The starting design is a 63-residue helical minibinder that lays its first helix against a largely helical face of the ImpE protein from Planctomycetia, with its second helix reaching an acidic patch at one edge.

Target sequence: MLAEGRLADAVAHQETAVAAAPTDPAARRLLVDLLAFAGRFDDALEHLARIQIDEPEWPEVEREFHRLFRSERLRTGGGREPNILPEPPPNHATRRWKAVRFLRRAEPDNAVRAIDAADAASPHVRGFINGAEFDGLRDADDRFASVLEVFRGGEYVWVPWEALRKVQLAPAAALLDQLYRPATLTFRDGTTMPVHLPLVYPVSYRTEGEFALGTDTDHVCPDNGPTRCVGGKLLLVGDGDEQMLSECRLIEVR

Starting binder sequence: MTEEEFEQVSDEMFDLFGELIDARAEKEESGGKNEAEYDAEIASLLRQIAEKKAIAEAYKRSQ

Predicted structure:
């Protein structure tokens, strides 16, 4: 189905499949995942609630979906500040949040000024991605250049790159893992944190197929305002080499 | 209805889904105890979800 076209076509096809087999939990779980990619989270929850699986672990699976969708609501919603961990937040991260607020208020000149200040305060980061050394790391999107977006416990979190020792991404086991990837963060003090990493930029579901699915990235470079991205989260490494976050298995930060 | 009121309705509906998940899990864990009370709670949550959904969809159609 996904190999045949756009996400909207895949959703429509799966809606038909569920209508034809309304008690098939596998068919409905696939529809839930597709609706999440499409940004139709209330529809996804309605279908999730109609899945009847008589297994003791199923309620925790439902809670995990609900927590992931809550984190996404916080990321895309009305201006709620992310948790910046660990405390205290560094100046570069708080200035990137200020830029996000300026963009929400349609103040792109102020957003650029906040981004410039954040860039100036951002530490230089070195390390390895999948064993390959890098000297310089940022997100391609000016809003998140010096931070990693993280979903944890239904919350929306930013983690500065310099606060991390490593990021270990689990292999995708289900379709939803290609949108929200299970991962483990290791902080500088050795503390570990199981998380999910969103593999697409906020509101990518408002774009076409490969961007909404996170298999490609597009840059939005307005004449007035910071560079923003849609689609798959893209890291700039070294002198600007591109690395899809979805293709990372292990990121080590020196 | 304002966009802020729509967001509040959406947040309320979202929270009701969380309550529904918990109520169903508690019913299953009870082993049949208090089944009528759980069924009433679940039915109430489903009605409230349907009400919030109808409001949200009417707003979306008006935009």
């Amino acid at each position: 189905m996904l190999a045949e076209g756009r996400l909207a076509d895949a959703v429509a096809h799966q809606e038909t499949a569920v209508a034809a087999a309304p008690t098939d939990p596998a068919a409905r779980r696939l529809l839930v995942d597709l609706l999440a990619f499409a940004g139709r989270f209330d529809d996804a929850l309605e279908h999730l609630a109609r899945i009847q699986i008589d297994e003791p672990e199923w309620p925790e699976v439902e809670r995990e979906f609900h927590r992931l969708f809550r984190s996404e609501r916080l990321r895309t919603g009305g201006g709620r500040e992310p948790n910046i961990l660990p405390e205290p937040p560094p100046n570069h991260a708080t200035r990137r949040w200020k830029a996000v607020r300026f963009l929400r208020r349609a103040e792109p000149d102020n957003a650029v000024r906040a981004i410039d200040a954040a860039d100036a305060a951002s530490p230089h980061v070195r390390g390895f991605i999948n064993g390959a050394e890098f000297d310089g790391l940022r997100d391609a999107d000016d809003r998140f250049a010096s931070v990693l977006e993280v979903f944890r416990g239904g919350e929306y979190v930013w983690v500065p790159w310099e606060a991390l020792r490593k990021v270990q991404l689990a292999p995708a086991a289900a379709l939803l893992d290609q949108l929200y990837r299970p991962a483990t963060l290791t902080f500088r003090d050795g503390t570990t944190m199981p998380v999910h990493l969103p593999l697409v930029y906020p509101v990518s579901y408002r774009t076409e197929g490969e961007f909404a699915l996170g298999t490609d990235t597009d840059h939005v470079c307005p004449d007035n305002g910071p560079t923003r991205c849609v689609g798959g989260k893209l890291l700039l490494v070294g002198d600007g080499d591109e690395q899809m976050l979805s293709e990372c298995r292990l990121i080590e930060v020196r | 209805m304002t966009e802020e009121e729509f967001e509040q309705v959406s947040d309320e509906m979202f929270d009701l889904f969380g309550e529904l998940i918990d109520a169903r899990a508690e019913k299953e864990e009870s082993g049949g105890k208090n089944e009528a009370e759980y069924d009433a709670e679940i039915a109430s949550l489903l009605r409230q979800i349907a009400e919030k959904k109808a409001i949200a969809e009417a707003y979306k159609r008006s935009q």

All structures and binding outcomes here are computed predictions, and none has been checked by experiment.

Along the first helix, binder Met13, Phe14, Phe17, Ile21 and Ala25 pack against a stretch of the target that includes Asp42, Leu45, His66 and Pro59. Binder Asp11 and Asp22 form salt bridges with target Arg73 and Arg63, and Lys53 and Lys60 on the second helix meet the acidic patch. Each design is built on the best one so far, called the reference, and compared with it.

The first swap is F14Q. Binder Phe14 packs against target Leu45, His66, Phe69, Arg70 and Arg73, and its backbone hydrogen-bonds to His66. The variant is predicted to engage the target far less strongly than the reference does. Gln14 adds hydrogen bonds to His66 and still lies against Arg70 and Arg73, but it loses Leu45 and Phe69. The polar contacts apparently cannot replace an aromatic ring on this hydrophobic floor.

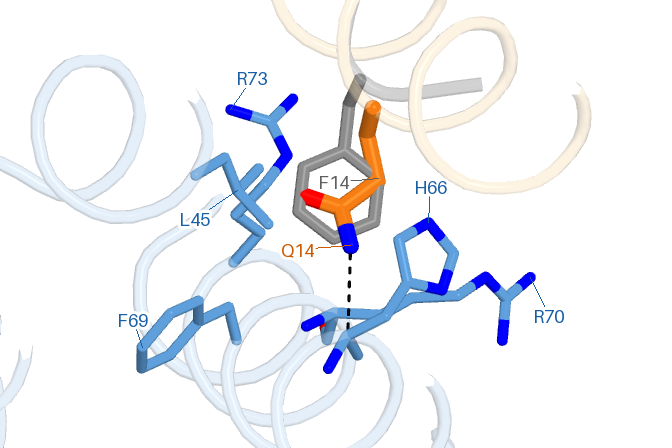
F14Q with target Leu45, His66, Phe69, Arg70 and Arg73, showing the old side chain in gray, the new one in orange and the target's residues in blue. Only one of the repeated predictions is pictured each time, with dashes for its possible hydrogen bonds; the text counts only contacts that most of the models share.

Next, G18W is examined. Binder Gly18 has no side chain and meets target His66 through a backbone hydrogen bond. Predicted binding is greatly diminished, and the model finds no reliable placement for the binder. The helices probably approach too closely here to admit an indole ring.

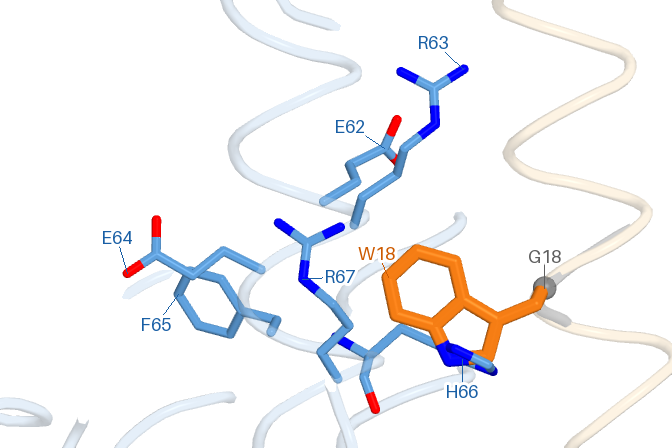
G18W laid onto the earlier design's pose, with target Glu62 through Arg67.

F17L replaces the binder ring that rests on target Leu45 and Glu46. The prediction is much worse, with no dependable bound arrangement. Leucine is also hydrophobic, so the loss suggests that this position needs the size or flat face of phenylalanine.

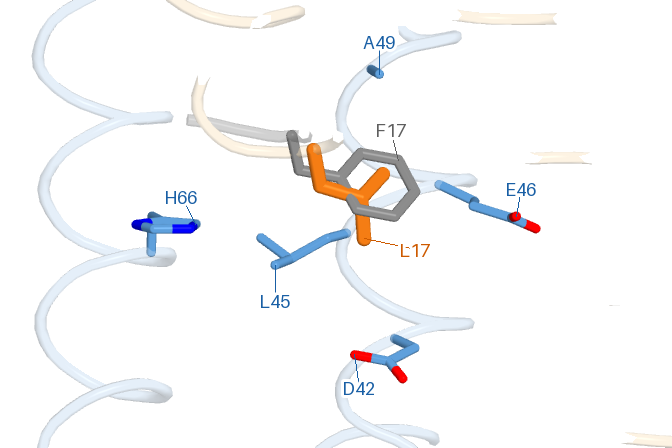
F17L with target Asp42, Leu45, Glu46, Ala49 and His66.

E28F alters binder Glu28, which sits close to the like-charged Asp54 in a target loop. Relative to the reference, predicted binding improves. Phe28 packs against target Asp54, Glu55 and Pro56. The gain could come from relieving charge repulsion, from the new packing, or from both. This design becomes the reference.

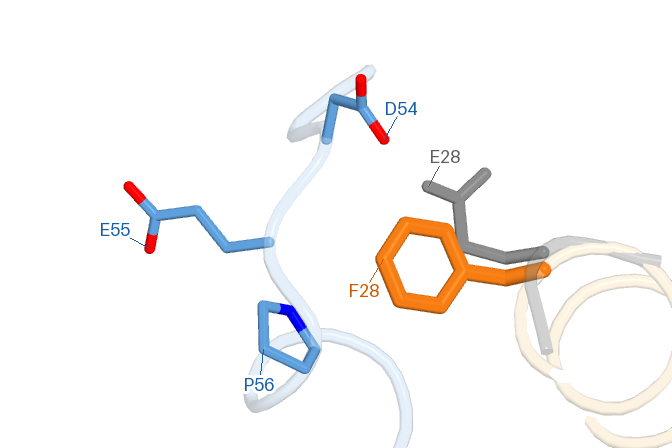
E28F with target Asp54, Glu55 and Pro56.

S10K lengthens binder Ser10, which only grazes target Arg73. Following the swap, computed binding is essentially unaltered. Lys10 just brushes Asp42 and Arg73, and binder Phe14 gains contact with target Phe41. Binder Lys53 and Lys60 lose their salt bridges to Asp42, while binder Glu57 no longer sits near the like-charged Asp43. These changes may offset one another, and the swap is not kept.

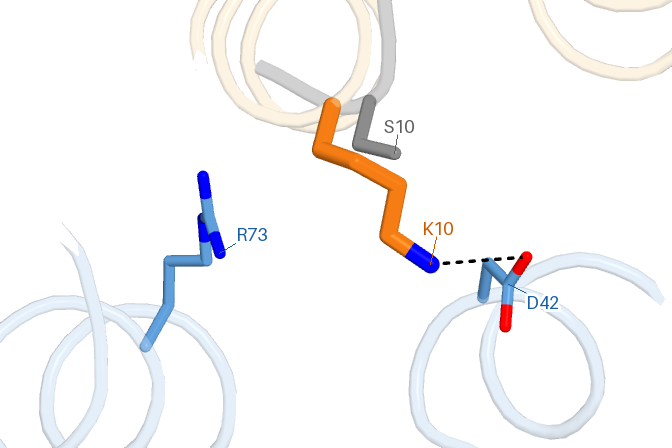
S10K with target Asp42 and Arg73.

D22E adds a methylene to binder Asp22, the salt-bridge partner of target Arg63. The variant is expected to engage the target more strongly than the reference does. Glu22 keeps the bridge, and binder Arg24 now packs on target Ala49 and hydrogen-bonds to the backbone of Ile51, although Lys53 and Lys60 give up their bridges to Asp42. The longer acid may let the helix settle more favorably while still reaching Arg63. D22E joins E28F in the reference.

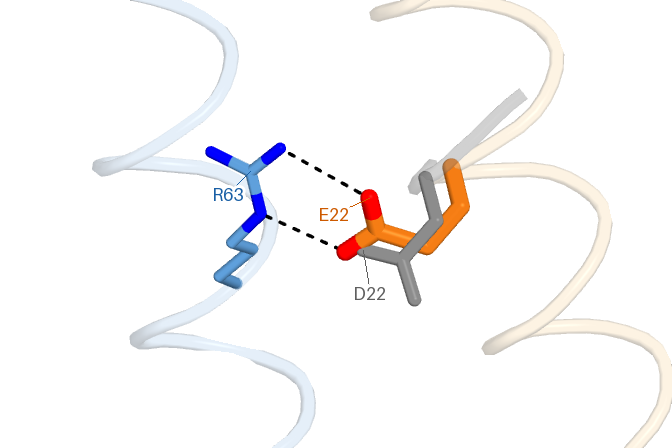
D22E with target Arg63.

The next design, D11L+F17H+G18L, changes the binder's salt bridge to target Arg73, its packing on Leu45 and Glu46, and its close approach to His66. Modelled binding is sharply diminished, and no credible pose emerges. The swaps cannot be judged separately, although the earlier losses at positions 17 and 18 make both plausible contributors. The design does not establish how much Asp11 matters.

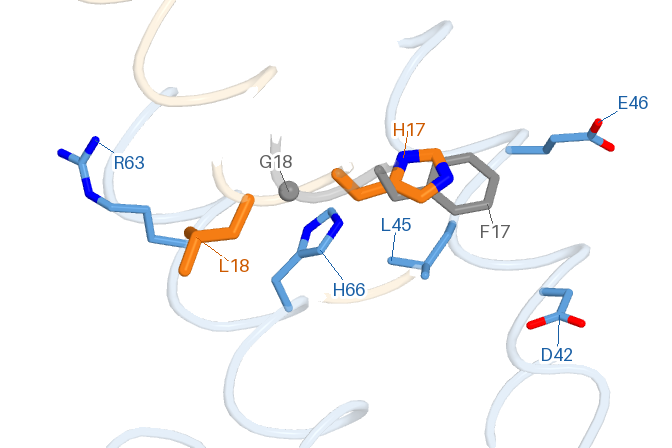
F17H and G18L with target Asp42, Leu45, Glu46, Arg63 and His66.

I21L exchanges binder Ile21, which lies against target Glu62 and His66, for its isomer. In a word, the prediction is worse. Leu21 retains both partners and also reaches Ala49, so the contacts do not explain the decline. The β-branched shape of isoleucine may simply fit better, and it is retained.

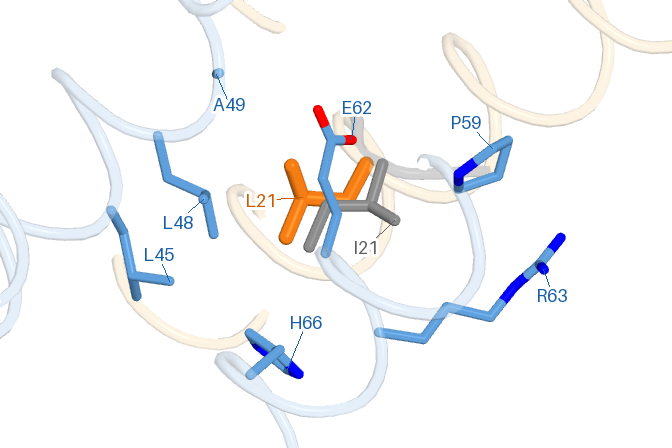
I21L with target Leu45, Leu48, Ala49, Pro59, Glu62, Arg63 and His66.

F28I removes the binder ring that covers target Asp54, Glu55 and Pro56. Relative to the reference, predicted binding persists almost unchanged. Ile28 leaves those residues and packs on Pro59. An aromatic contact with the loop therefore seems dispensable, and Phe28 stays only because isoleucine offers no gain.

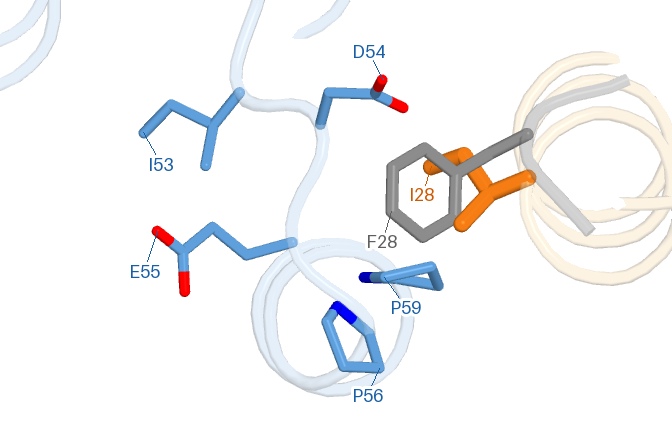
F28I with target Ile53, Asp54, Glu55, Pro56 and Pro59.

F28E restores the original acid in place of the same ring on the Asp54 to Pro56 loop. Following the swap, computed binding is reduced. Glu28 again sits near Asp54, and binder Arg24 loses its contacts with target Ala49 and Ile51 as well as a salt bridge to Glu62. Repulsion from the acidic loop probably loosens this end of the helix, and the reference keeps Phe28.

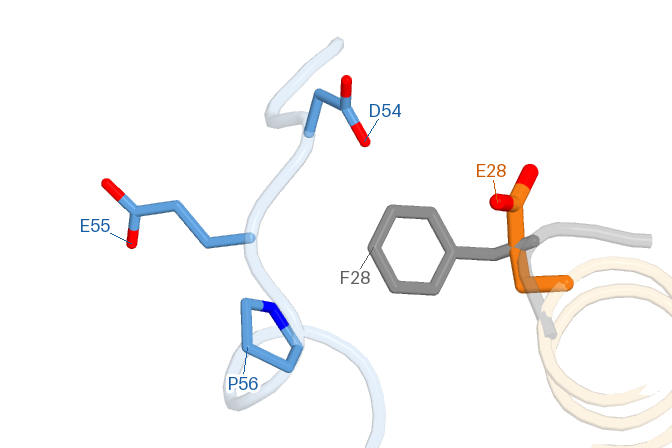
F28E with target Asp54, Glu55 and Pro56.

E22S puts a short, neutral side chain in place of binder Glu22, which pairs with target Arg63. The variant is predicted to engage the target far less strongly than the reference does. Ser22 makes no lasting contact, and the binder shifts on the target. Since aspartate and glutamate both form the bridge, the charge pair likely helps hold the helix in register.

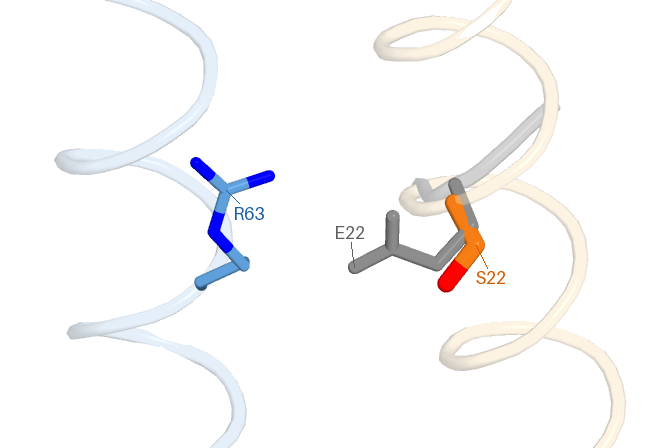
E22S with target Arg63.

K53F is examined on the second helix, where binder Lys53 forms salt bridges with target Asp43 and Glu46 and packs along the latter. Expected binding is greatly diminished, and the model cannot place the binder with confidence. A bulky neutral ring presumably suits this cluster of carboxylates poorly, since it cannot compensate their charge.

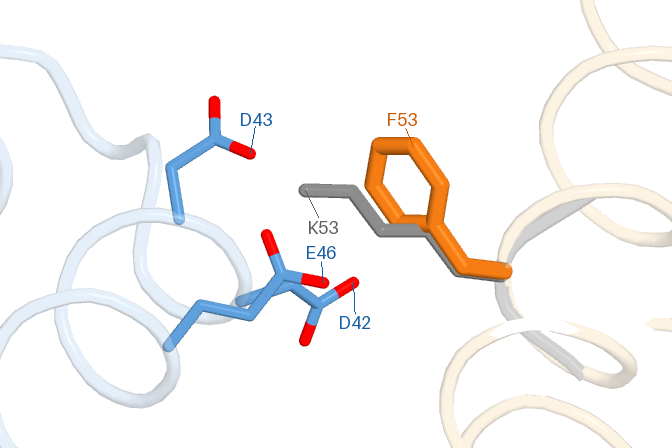
K53F laid onto the earlier design's pose, with target Asp42, Asp43 and Glu46.

E7Q+M13L+R24K combines swaps along the first helix. Binder Glu7 has no stable target contact, and Met13 packs on target Asp42. Binder Arg24 packs on Ala49, hydrogen-bonds to the backbones of Ala49 and Ile51, and pairs with Glu62. The predicted result is better. Gln7 lightly touches Arg73, Leu13 still rests on Asp42, and Lys24 keeps the Ala49 hydrogen bond and the Glu62 bridge. Binder Ser10 also gains a hydrogen bond to Arg73, which may contribute, but no single swap can be credited. All three pass into the reference.

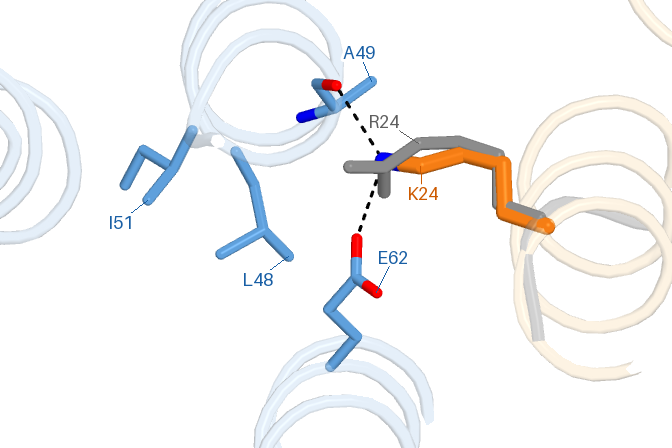
R24K with target Leu48, Ala49, Ile51 and Glu62.

F28K places a positive charge where binder Phe28 packs on target Asp54, Glu55 and Pro56. Relative to the reference, modelled binding stays about the same. Lys28 hydrogen-bonds to the backbones of target Ile53 and Glu55, while binder Ser10 loses its bond to Arg73. Phenylalanine, isoleucine and lysine each serve here, which suggests that the main benefit is the absence of a negative charge. Phe28 remains.

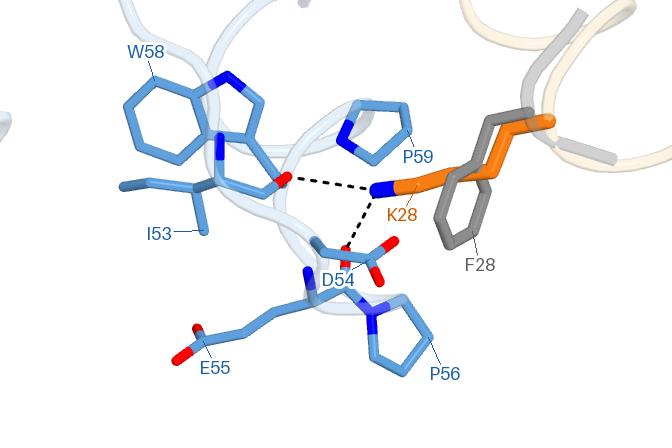
F28K with target Ile53, Asp54, Glu55, Pro56, Trp58 and Pro59.

S10K is tested again, now on a reference in which binder Ser10 hydrogen-bonds to target Arg73. Following the swap, predicted binding is reduced. Lys10 forms a salt bridge with Asp42 in place of that bond, and binder Glu57 is no longer near Asp43. The swap may cost more now because serine has a contact to lose. That explanation is tentative, since F28K loses the same bond without a net penalty. Ser10 is retained.

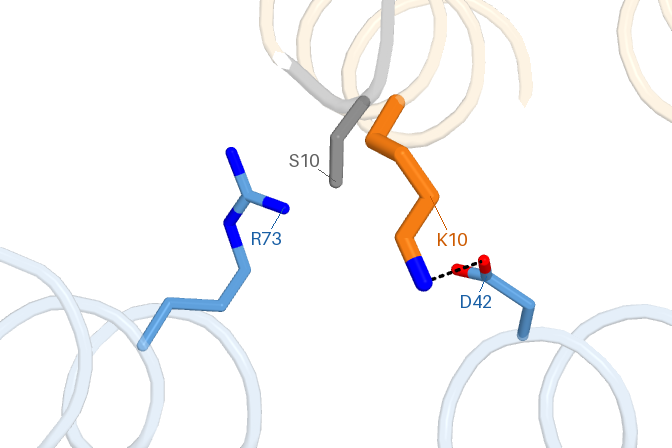
S10K with target Asp42 and Arg73.

The best design overall is E7Q+M13L+D22E+R24K+E28F. Its modelled interface is confident, and it is predicted to bind far better than the starting design.

Final binder sequence: MTEEEFQQVSDELFDLFGELIEAKAEKFESGGKNEAEYDAEIASLLRQIAEKKAIAEAYKRSQ

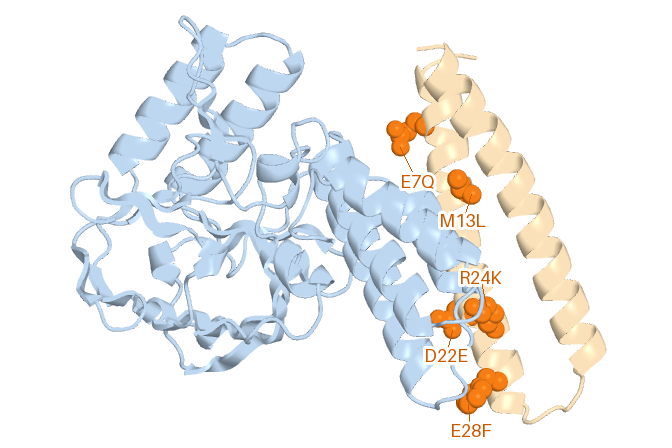
The final complex, with the target in pale blue, the binder in pale orange and the side chains that differ from the start as orange spheres.

Against this target, the predictions favor a helix with a closely fitted core. Binder Phe14 covers target Leu45, His66 and Phe69, Phe17 lies on Leu45 and Glu46, Gly18 leaves room for His66, and isoleucine is preferred over leucine at position 21. Around the core, they favor complementary charges: an acid at binder position 22, preferably glutamate, for target Arg63, and lysine at position 53 for Asp43 and Glu46. The best design also pairs binder Lys24 with target Glu62, and Asp11 and Ser10 with Arg73, although the separate worth of these contacts is less certain. Position 28 accepts aromatic, aliphatic or basic side chains. The predictions argue against an acid at that position, a smaller or polar replacement for either core phenylalanine, bulk at position 18, lysine at position 10, and loss of the charge at position 22 or 53.